Side-chain changes in a minibinder directed at the antitoxin HipB

The HipB target sequence was: MSIGENLKRLRRDKGWTQGELAKNCGIRLGQISKIERNETDPKLSTLYAITQALECTPNALLMDVSKTSLDALMEIALERVQKLPETDKEHLLAVIDKYCIAKSLQHLMENNTIFGVSIFDGKTEELTK

The starting minibinder, 87 residues long, was: GPNPGGKLSDDEVEEIYQRLWQRQNELVASRDVTGVTREELDDIVEGLMIQAEALAKVPGADPEAIIERLLKALEAAIEALIEKKRQ

Predicted starting complex, target first:
């Protein structure tokens, strides 16, 4: 699935014409039309304006795979986190970091046994800054 | 007026696009469009935008003649679509 196909789908899901998308992005209507027809590669600045207007992520335009229901739930969860106060976001980032580090260390320990390695060392403080 | 010996500028083509979308909004607002979907209306204008691009490349292209032709085609296409939905 191409950027053009994704753009058309996302635009129509929002209920917009090409003209309305162009207006909300500050981008020429002809450029929107050519992107949707896969006749041009948009610049990064164009992609940013489009994603801001559609209130979507760049991944929504760039991904060429069907998402699993778990992947979709993860995206929804992350968007909800973005709306939280900064201290709550910091706590959730710390939890995610610690969990991912622990899983990486668990994988290492299963393959290269090193007894006594603490899987809760260190990285949470880097993220809280 | 005509654009002798050359194709239309990007700005002239953009104006044609804007007038097509504006005209569609006017036509839909003044008519009973029961049963007509947004996708069907979009497909009509998007198809006419492609025709505008082809016509704009013809030597001697006249933007007002192109607009007039395409606006007539737009109204005819929307009227035909509305009539199809009534049947």
């Amino acid at each position: 699935m191409s950027i053009g196909e994704n753009l058309k789908r996302l635009r129509r899901d929002k209920g917009w014409t090409q003209g309305e998308l162009a207006k909300n992005c500050g981008i020429r209507l002809g450029q929107i039309s050519k992107i949707e027809r896969n006749e041009t590669d948009p610049k990064l600045s164009t992609l940013y304006a489009i994603t801001q207007a559609l209130e979507c992520t760049p991944n929504a335009l760039l991904m060429d795979v069907s998402k699993t229901s778990l992947d979709a739930l993860m995206e929804i969860a992350l968007e909800r986190v973005q709306k939280l106060p900064e201290t709550d976001k910091e706590h959730l980032l710390a939890v995610i970091d610690k969990y991912c580090i622990a899983k990486s260390l668990q994988h290492l320990m299963e393959n290269n046994t090193i007894f006594g390695v603490s899987i809760f060392d260190g990285k949470t403080e880097e993220l809280t800054k | 007026g005509p654009n002798p010996g050359g194709k239309l500028s990007d700005d002239e083509v953009e104006e044609i696009y804007q007038r097509l979308w504006q005209r569609q909004n006017e036509l839909v607002a003044s008519r009973d469009v029961t049963g007509v979907t947004r996708e069907e209306l979009d497909d009509i204008v998007e198809g006419l935008m492609i025709q505008a691009e082809a016509l704009a490349k013809v030597p001697g292209a006249d933007p007002e003649a192109i607009i007039e032709r395409l606006l007539k085609a737009l109204e005819a296409a929307i009227e035909a679509l509305i009539e199809k939905k009534r049947q």

The site on HipB combined a basic patch (Lys8, Arg11 and Arg12), a loop from Gly15 to Thr17, and a hydrophobic spot at Leu29, with further positive charges at Arg28 and Arg37. The binder's first helix lay against target Arg28, Leu29 and Gly30, while its second presented acidic side chains to the basic patch and Arg37. All structures were predicted, and all differences in binding were computed from them rather than measured.

Each mutant was made from, and compared with, the best design so far, called the working design. Below, changed residues belong to the binder and the residues they touched to HipB.

The first mutant changed Trp21 to Tyr, Arg38 to Asp and Asp42 to Glu. Trp21, in the first helix, had rested on Thr17, Gln18 and Leu29; in the second helix, Arg38 had grazed the target loop and Asp42 had formed salt bridges with Arg11 and Arg12. Predicted binding was reduced. No reliable pose emerged, leaving the cause open.

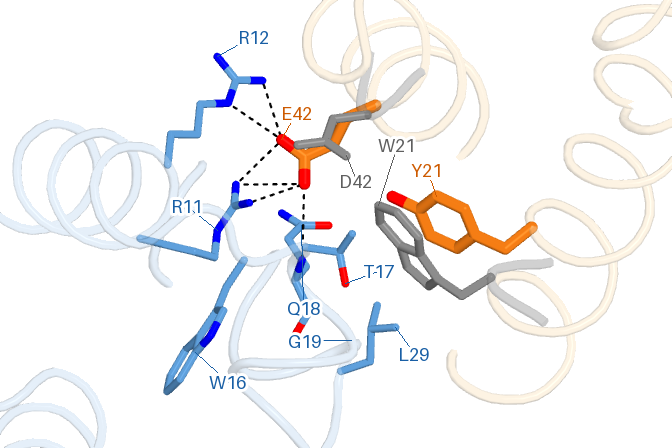
Asp42 to Glu and Trp21 to Tyr near target Arg11, Arg12 and Leu29, with old side chains gray, new ones orange and target residues blue. Throughout, dashed lines are the polar contacts of just the one model drawn; a bond that most other predictions lack is treated as absent in the text.

Trp21 to Tyr was next combined with Arg38 to Ser and with Tyr17 to Arg, which replaced a first-helix ring lying on Leu29 and Gly30. The mutant ranked worse and could not be placed with confidence. A charged group may have suited that hydrophobic spot poorly.

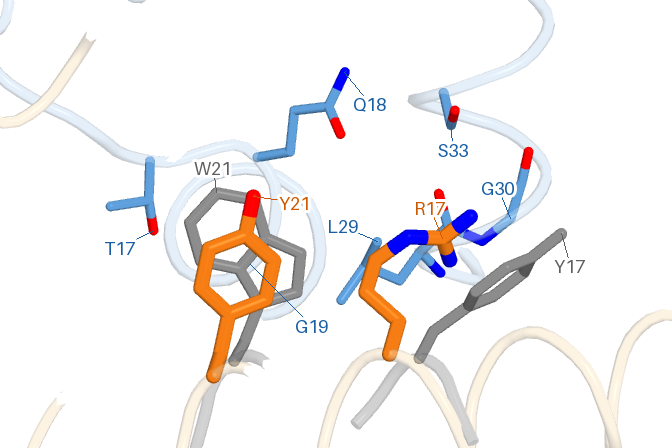
Trp21 to Tyr and Tyr17 to Arg, laid onto the earlier pose near target Thr17, Leu29 and Gly30.

Tyr17 to Arg returned with Asp11 to Pro and Glu14 to Leu, all in the first helix. Asp11 had paired with Arg28, and Glu14 had hydrogen-bonded to the backbone of Leu29 and Gly30. Predicted affinity was lower. The pose was uncertain, but neither proline nor leucine could supply those polar interactions.

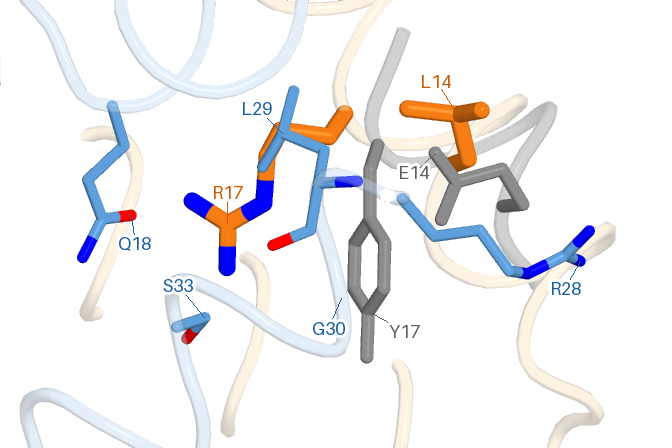
Glu14 to Leu and Tyr17 to Arg, overlaid on the earlier pose beside target Arg28, Leu29 and Gly30.

Another mutant changed Tyr17 to Phe, Glu39 to Gln and Val58 to Ala. Binder Glu39, in the second helix, had leaned on Arg12, whereas Val58, in a loop, had no steady partner. The mutant came out behind in the prediction, with no dependable structure to explain why.

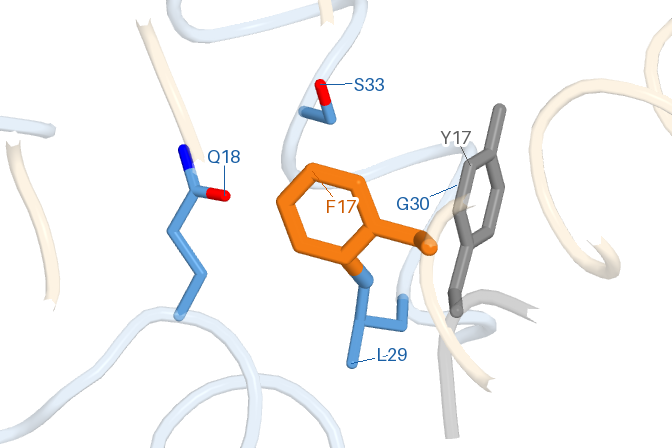
Tyr17 to Phe beside target Leu29 and Gly30.

Val33 to Lys, Arg38 to Lys and Glu39 to Phe altered, respectively, a residue without steady contact, one skimming the target loop and one against Arg12. Predicted binding was greatly improved, and this became the working design. Lys38 hydrogen-bonded to the Gly15 backbone, lay against Thr17 and formed a salt bridge with Glu20, while Phe39 covered Arg12, Gly15 and Trp16. Lys33 found no partner, so the gain probably came from the other two, although neither was tested alone.

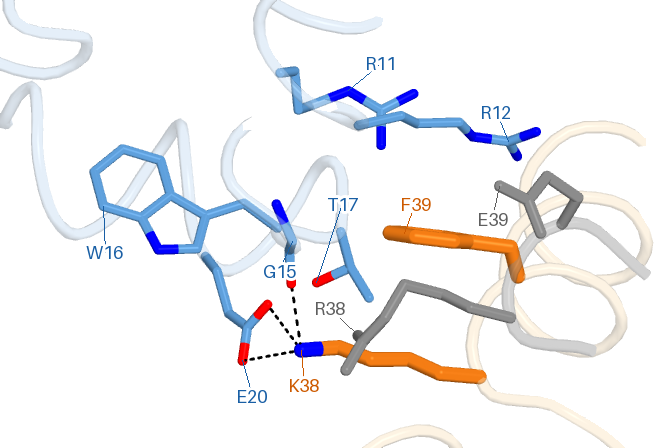
Glu39 to Phe and Arg38 to Lys near target Arg12, Gly15, Trp16 and Glu20.

On this background, Asp10 was changed to Glu, Glu14 to Ile and Asp42 to Glu. Asp10 had brushed Arg28, Glu14 had held the Leu29 and Gly30 backbone, and Asp42 had engaged Arg11, Arg12, Thr17 and Gln18. The mutant ranked far worse. Its placement was unreliable; lost hydrogen bonds at position 14 or an overlong acid at 42 were plausible causes.

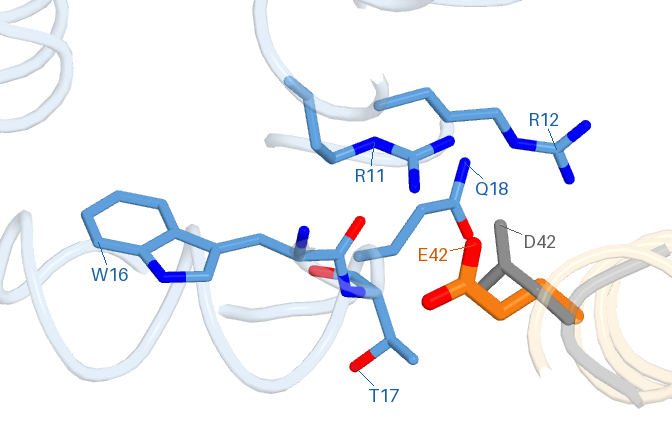
Asp42 to Glu, superimposed on the earlier pose near target Arg11 and Arg12.

Phe39 to Leu, Asp42 to Met and Met49 to Leu replaced the ring on the target loop, the acid bridging Arg11 and Arg12, and a second-helix contact with Leu29. Predicted affinity was much lower. Both leucines made only glancing contacts, and Met42 lay against Arg12, Trp16 and Thr17, suggesting that nonpolar contact could not make up for the lost ring and charge.

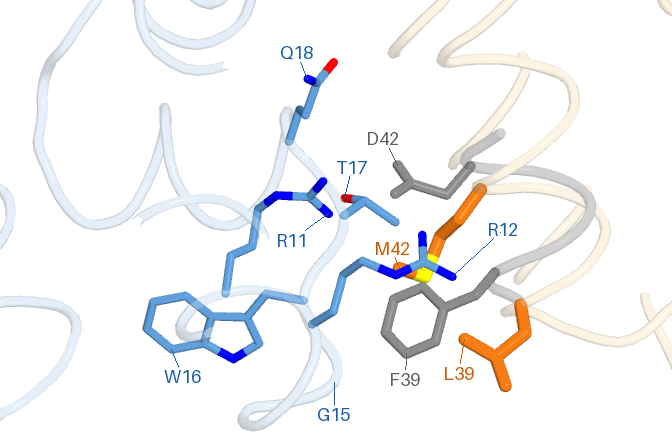
Asp42 to Met and Phe39 to Leu near target Arg12, Trp16 and Thr17.

The next changes were Pro4 to Ser, at a loop position without steady contact, Phe39 to Glu, and Glu46 to Asp. Glu46, in the second helix, had paired with Lys8, Arg11 and Arg12. This combination came out far behind in the prediction. The binder shifted, with Asp46 now meeting Arg28 and Gly30 and Glu39 grazing Arg28, as though the helix had lost its anchorage on the basic patch.

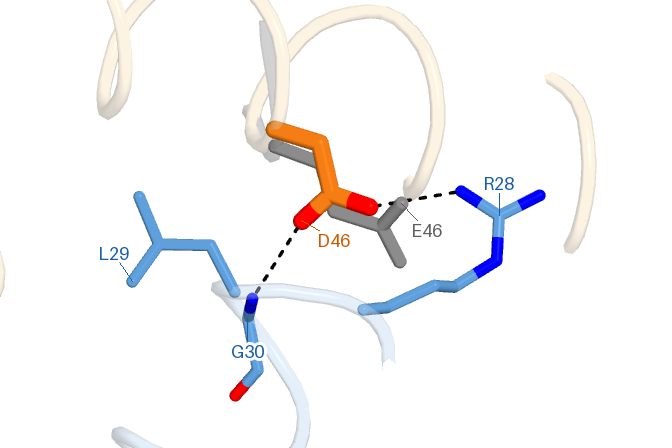
Glu46 to Asp near target Arg28 and Gly30, with the old binder laid onto the new pose.

Tyr17 to Leu and Met49 to Ser altered two contacts with Leu29, while Lys38 to Thr shortened the partner of Gly15, Thr17 and Glu20. Predicted binding was essentially unchanged, and the working design was kept. Leu17 still touched Leu29, Ser49 barely reached Ser33, and Thr38 had no steady contact. Binder Trp21 gained a hydrogen bond to Thr17, which may have offset the losses, but none of the three old side chains appeared indispensable.

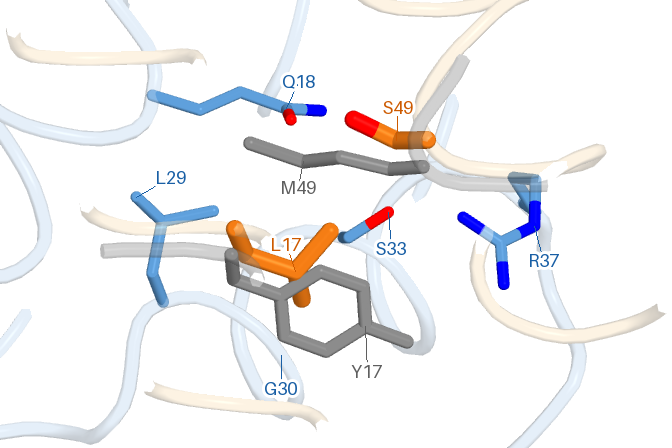
Tyr17 to Leu and Met49 to Ser near target Leu29 and Ser33.

Glu14 to Asp, Glu46 to Arg and Glu53 to Gln changed acids facing the Leu29 and Gly30 backbone, the basic patch and Arg37, respectively. The result ranked far worse. No trustworthy pose was found, though an arginine aimed at the basic patch would probably be repelled.

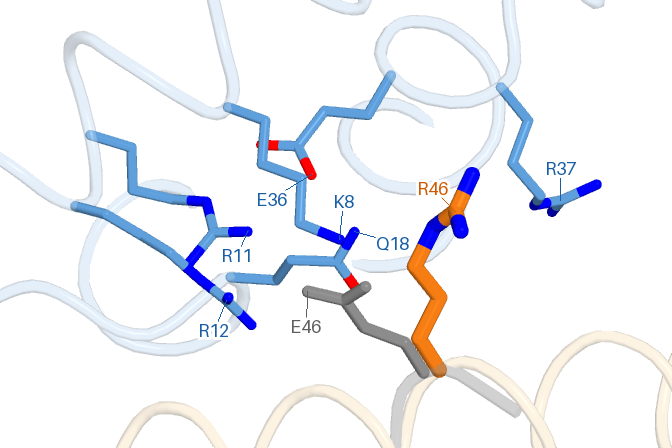
Glu46 to Arg, laid onto the earlier pose near target Lys8, Arg11 and Arg12.

Lys38 to Asn and Asp42 to Asn neutralized the partners of Glu20 and of Arg11 and Arg12, while Ile50 to Val trimmed a second-helix contact with Arg37. Predicted binding was sharply reduced, and the pose was unresolved. Since losing Lys38 had been tolerated once, the lost charge at position 42 was a likelier cause.

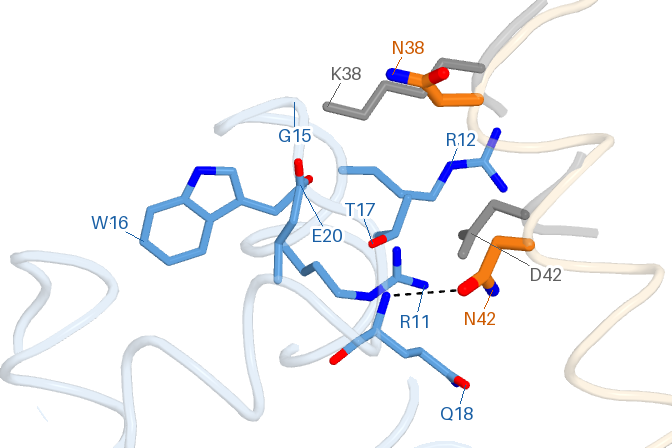
Asp42 to Asn and Lys38 to Asn near target Arg11, Arg12 and Glu20.

Lys38 to Arg and Phe39 to Leu replaced the pair lying on the target loop, and Glu53 to Gln altered the partner of Arg37. The mutant came out far behind in the prediction. Arg38 kept only the salt bridge with Glu20, Leu39 touched only Arg12, and Gln53 hydrogen-bonded to target Arg37 and Glu39. Binder Asp43 and Glu46 also lost salt bridges with Lys8 and Arg12, respectively, suggesting a looser fit against the basic patch.

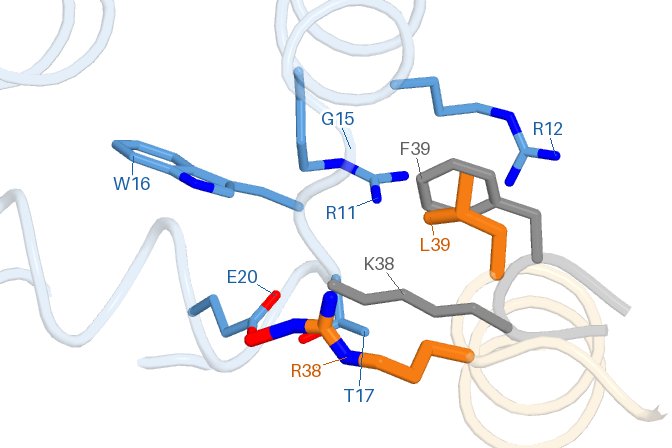
Phe39 to Leu and Lys38 to Arg near target Arg12, Gly15 and Glu20.

Ile50 to Val was then joined by Glu14 to Arg, beside target Arg28, and Glu46 to Pro, opposite the basic patch. Predicted affinity was far lower. Without a credible pose, charge repulsion and a proline-distorted helix remained only possibilities.

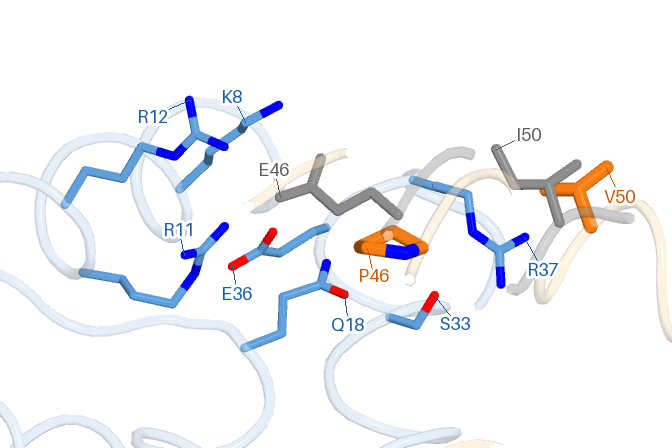
Glu46 to Pro and Ile50 to Val, overlaid on the earlier pose near target Lys8, Arg11 and Arg37.

Asp11 to Asn, Gln24 to Met and Phe39 to Ala changed the acid paired with Arg28, a first-helix contact with Thr17 and the ring over Arg12 and the loop. This mutant ranked worse. Neither Asn11 nor Met24 held a steady contact, Ala39 reached only Arg12, and binder Glu14 lost its hold on Leu29. Losses on both helices may have contributed.

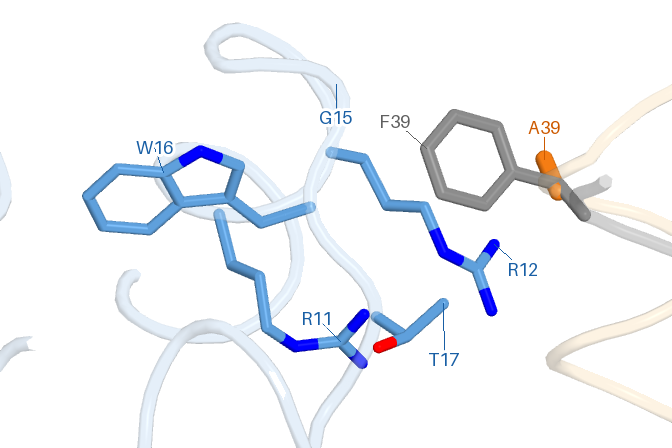
Phe39 to Ala near target Arg12, Gly15 and Trp16.

Along the second helix, Lys38 to Asn, Glu46 to Trp and Met49 to Leu altered contacts with the loop, the basic patch and Leu29. Predicted binding was greatly reduced. The complex could not be modelled reliably, but a bulky neutral ring seemed a poor substitute for an acid facing positive charges.

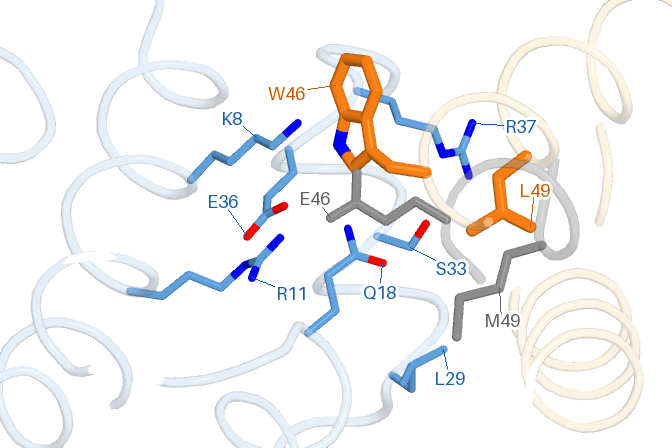
Glu46 to Trp and Met49 to Leu near target Lys8, Arg11 and Leu29.

Trp21 to Tyr was tried with Lys38 to Leu and Glu46 to Asp. In the working design, Trp21 lay on Gly19, Glu20, Lys23 and Leu29. The combination ranked far worse. Tyr21 kept those contacts except Lys23, Leu38 touched only Gly15, and Asp46 paired only with Lys8. Binder Phe39 and Asp42 also came away from the loop, but the contacts did not clearly account for so large a drop.

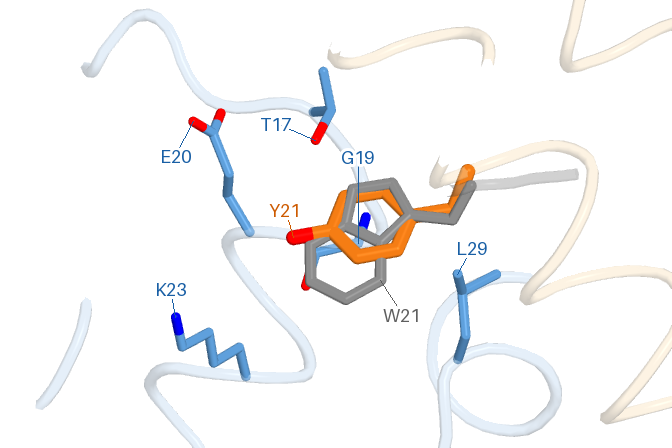
Trp21 to Tyr near target Gly19, Glu20, Lys23 and Leu29.

Tyr17 to Phe and Trp21 to Asp changed both first-helix rings on Leu29, while Arg86 to Asn altered a third-helix residue without steady contact. Predicted affinity was higher, and all three changes entered the working design. Phe17 stayed on Leu29 and Gly30, Asp21 touched only Leu29, and Asn86 had no partner. Binder Phe39 gained a backbone hydrogen bond to Arg12 but left Trp16, and Asp42 lost Thr17 and Gln18. The contacts offered no clear explanation, and no single change could be credited.

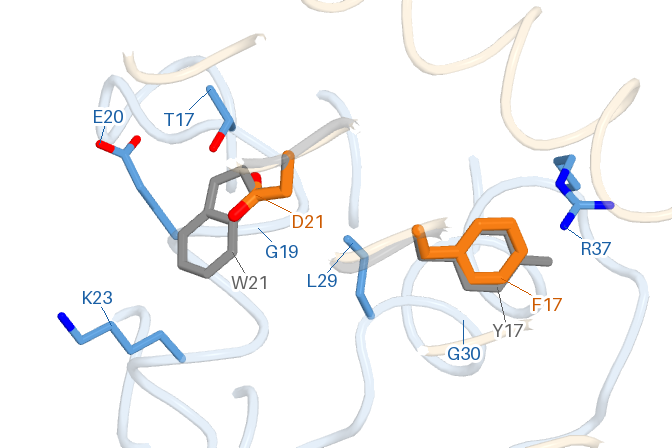
Trp21 to Asp and Tyr17 to Phe near target Lys23, Leu29 and Gly30.

Phe17 to Tyr, on Leu29 and Gly30, was combined with Glu46 to Met and Glu53 to Gln, at acids now paired with Lys8 and Arg37. The mutant came out far behind in the prediction. Its pose was uncertain, but removing two charges that complemented the target was a plausible cause.

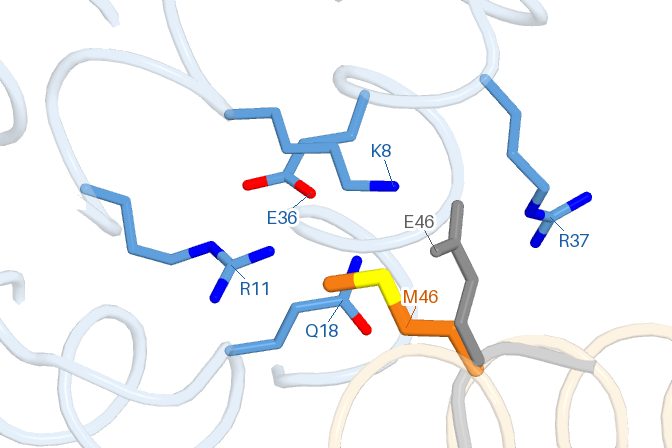
Glu46 to Met, superimposed on the earlier pose near target Lys8, Arg11 and Glu36.

Phe17 to Leu, Phe39 to Glu and Glu46 to Met replaced the ring on Leu29 and Gly30, the ring on Arg12 and Gly15, and the partner of Lys8. Predicted binding was reduced. Leu17 retained Leu29, binder Glu39 only skimmed Arg12, and Met46 rested against Lys8, while binder Lys38 lost its salt bridge with Glu20. A weaker grip by the second helix probably outweighed new hydrogen bonds from binder Asp21 to Thr17 and Gly19.

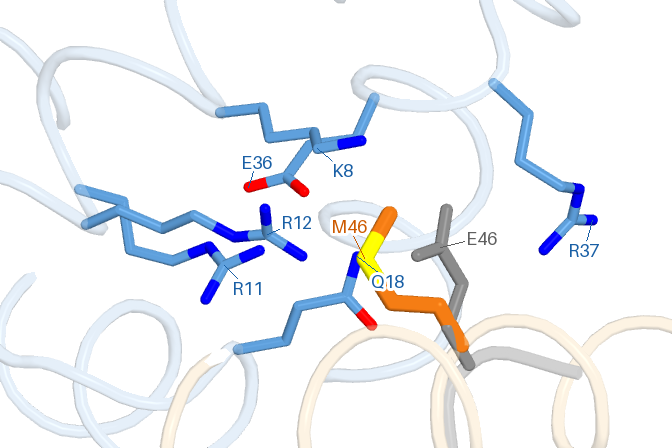
Glu46 to Met near target Lys8, Arg11 and Arg12.

The best design overall carried Tyr17 to Phe, Trp21 to Asp, Val33 to Lys, Arg38 to Lys, Glu39 to Phe and Arg86 to Asn. It ranked far better than the start, with a confidently predicted interface. Its sequence was: GPNPGGKLSDDEVEEIFQRLDQRQNELVASRDKTGVTKFELDDIVEGLMIQAEALAKVPGADPEAIIERLLKALEAAIEALIEKKNQ

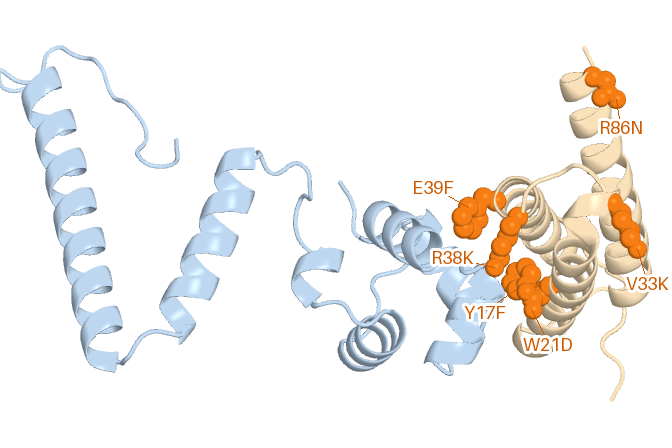
The whole final complex, with HipB pale blue, the binder pale orange and side chains that differ from the start as orange spheres.

The predictions favored an acidic binder face against this largely basic site: Asp42, Asp43 and Glu46 at the basic patch, Glu53 at target Arg37, and Asp11 and Glu14 at target Arg28, with Glu14 also holding the Leu29 and Gly30 backbone. They also favored phenylalanine at position 39 against target Arg12, lysine at 38 reaching the loop and Glu20, and an uncharged, hydrophobic side chain at 17 on target Leu29. Positions 21, 38 and 49 accepted smaller side chains in some combinations. Every mutant that replaced Glu14, Phe39, Asp42 or Glu46 ranked worse, even when one acid replaced another. Although changes always came in groups, the predictions therefore favored keeping these four and avoiding arginine opposite the target's positive charges or proline within the contacting helices.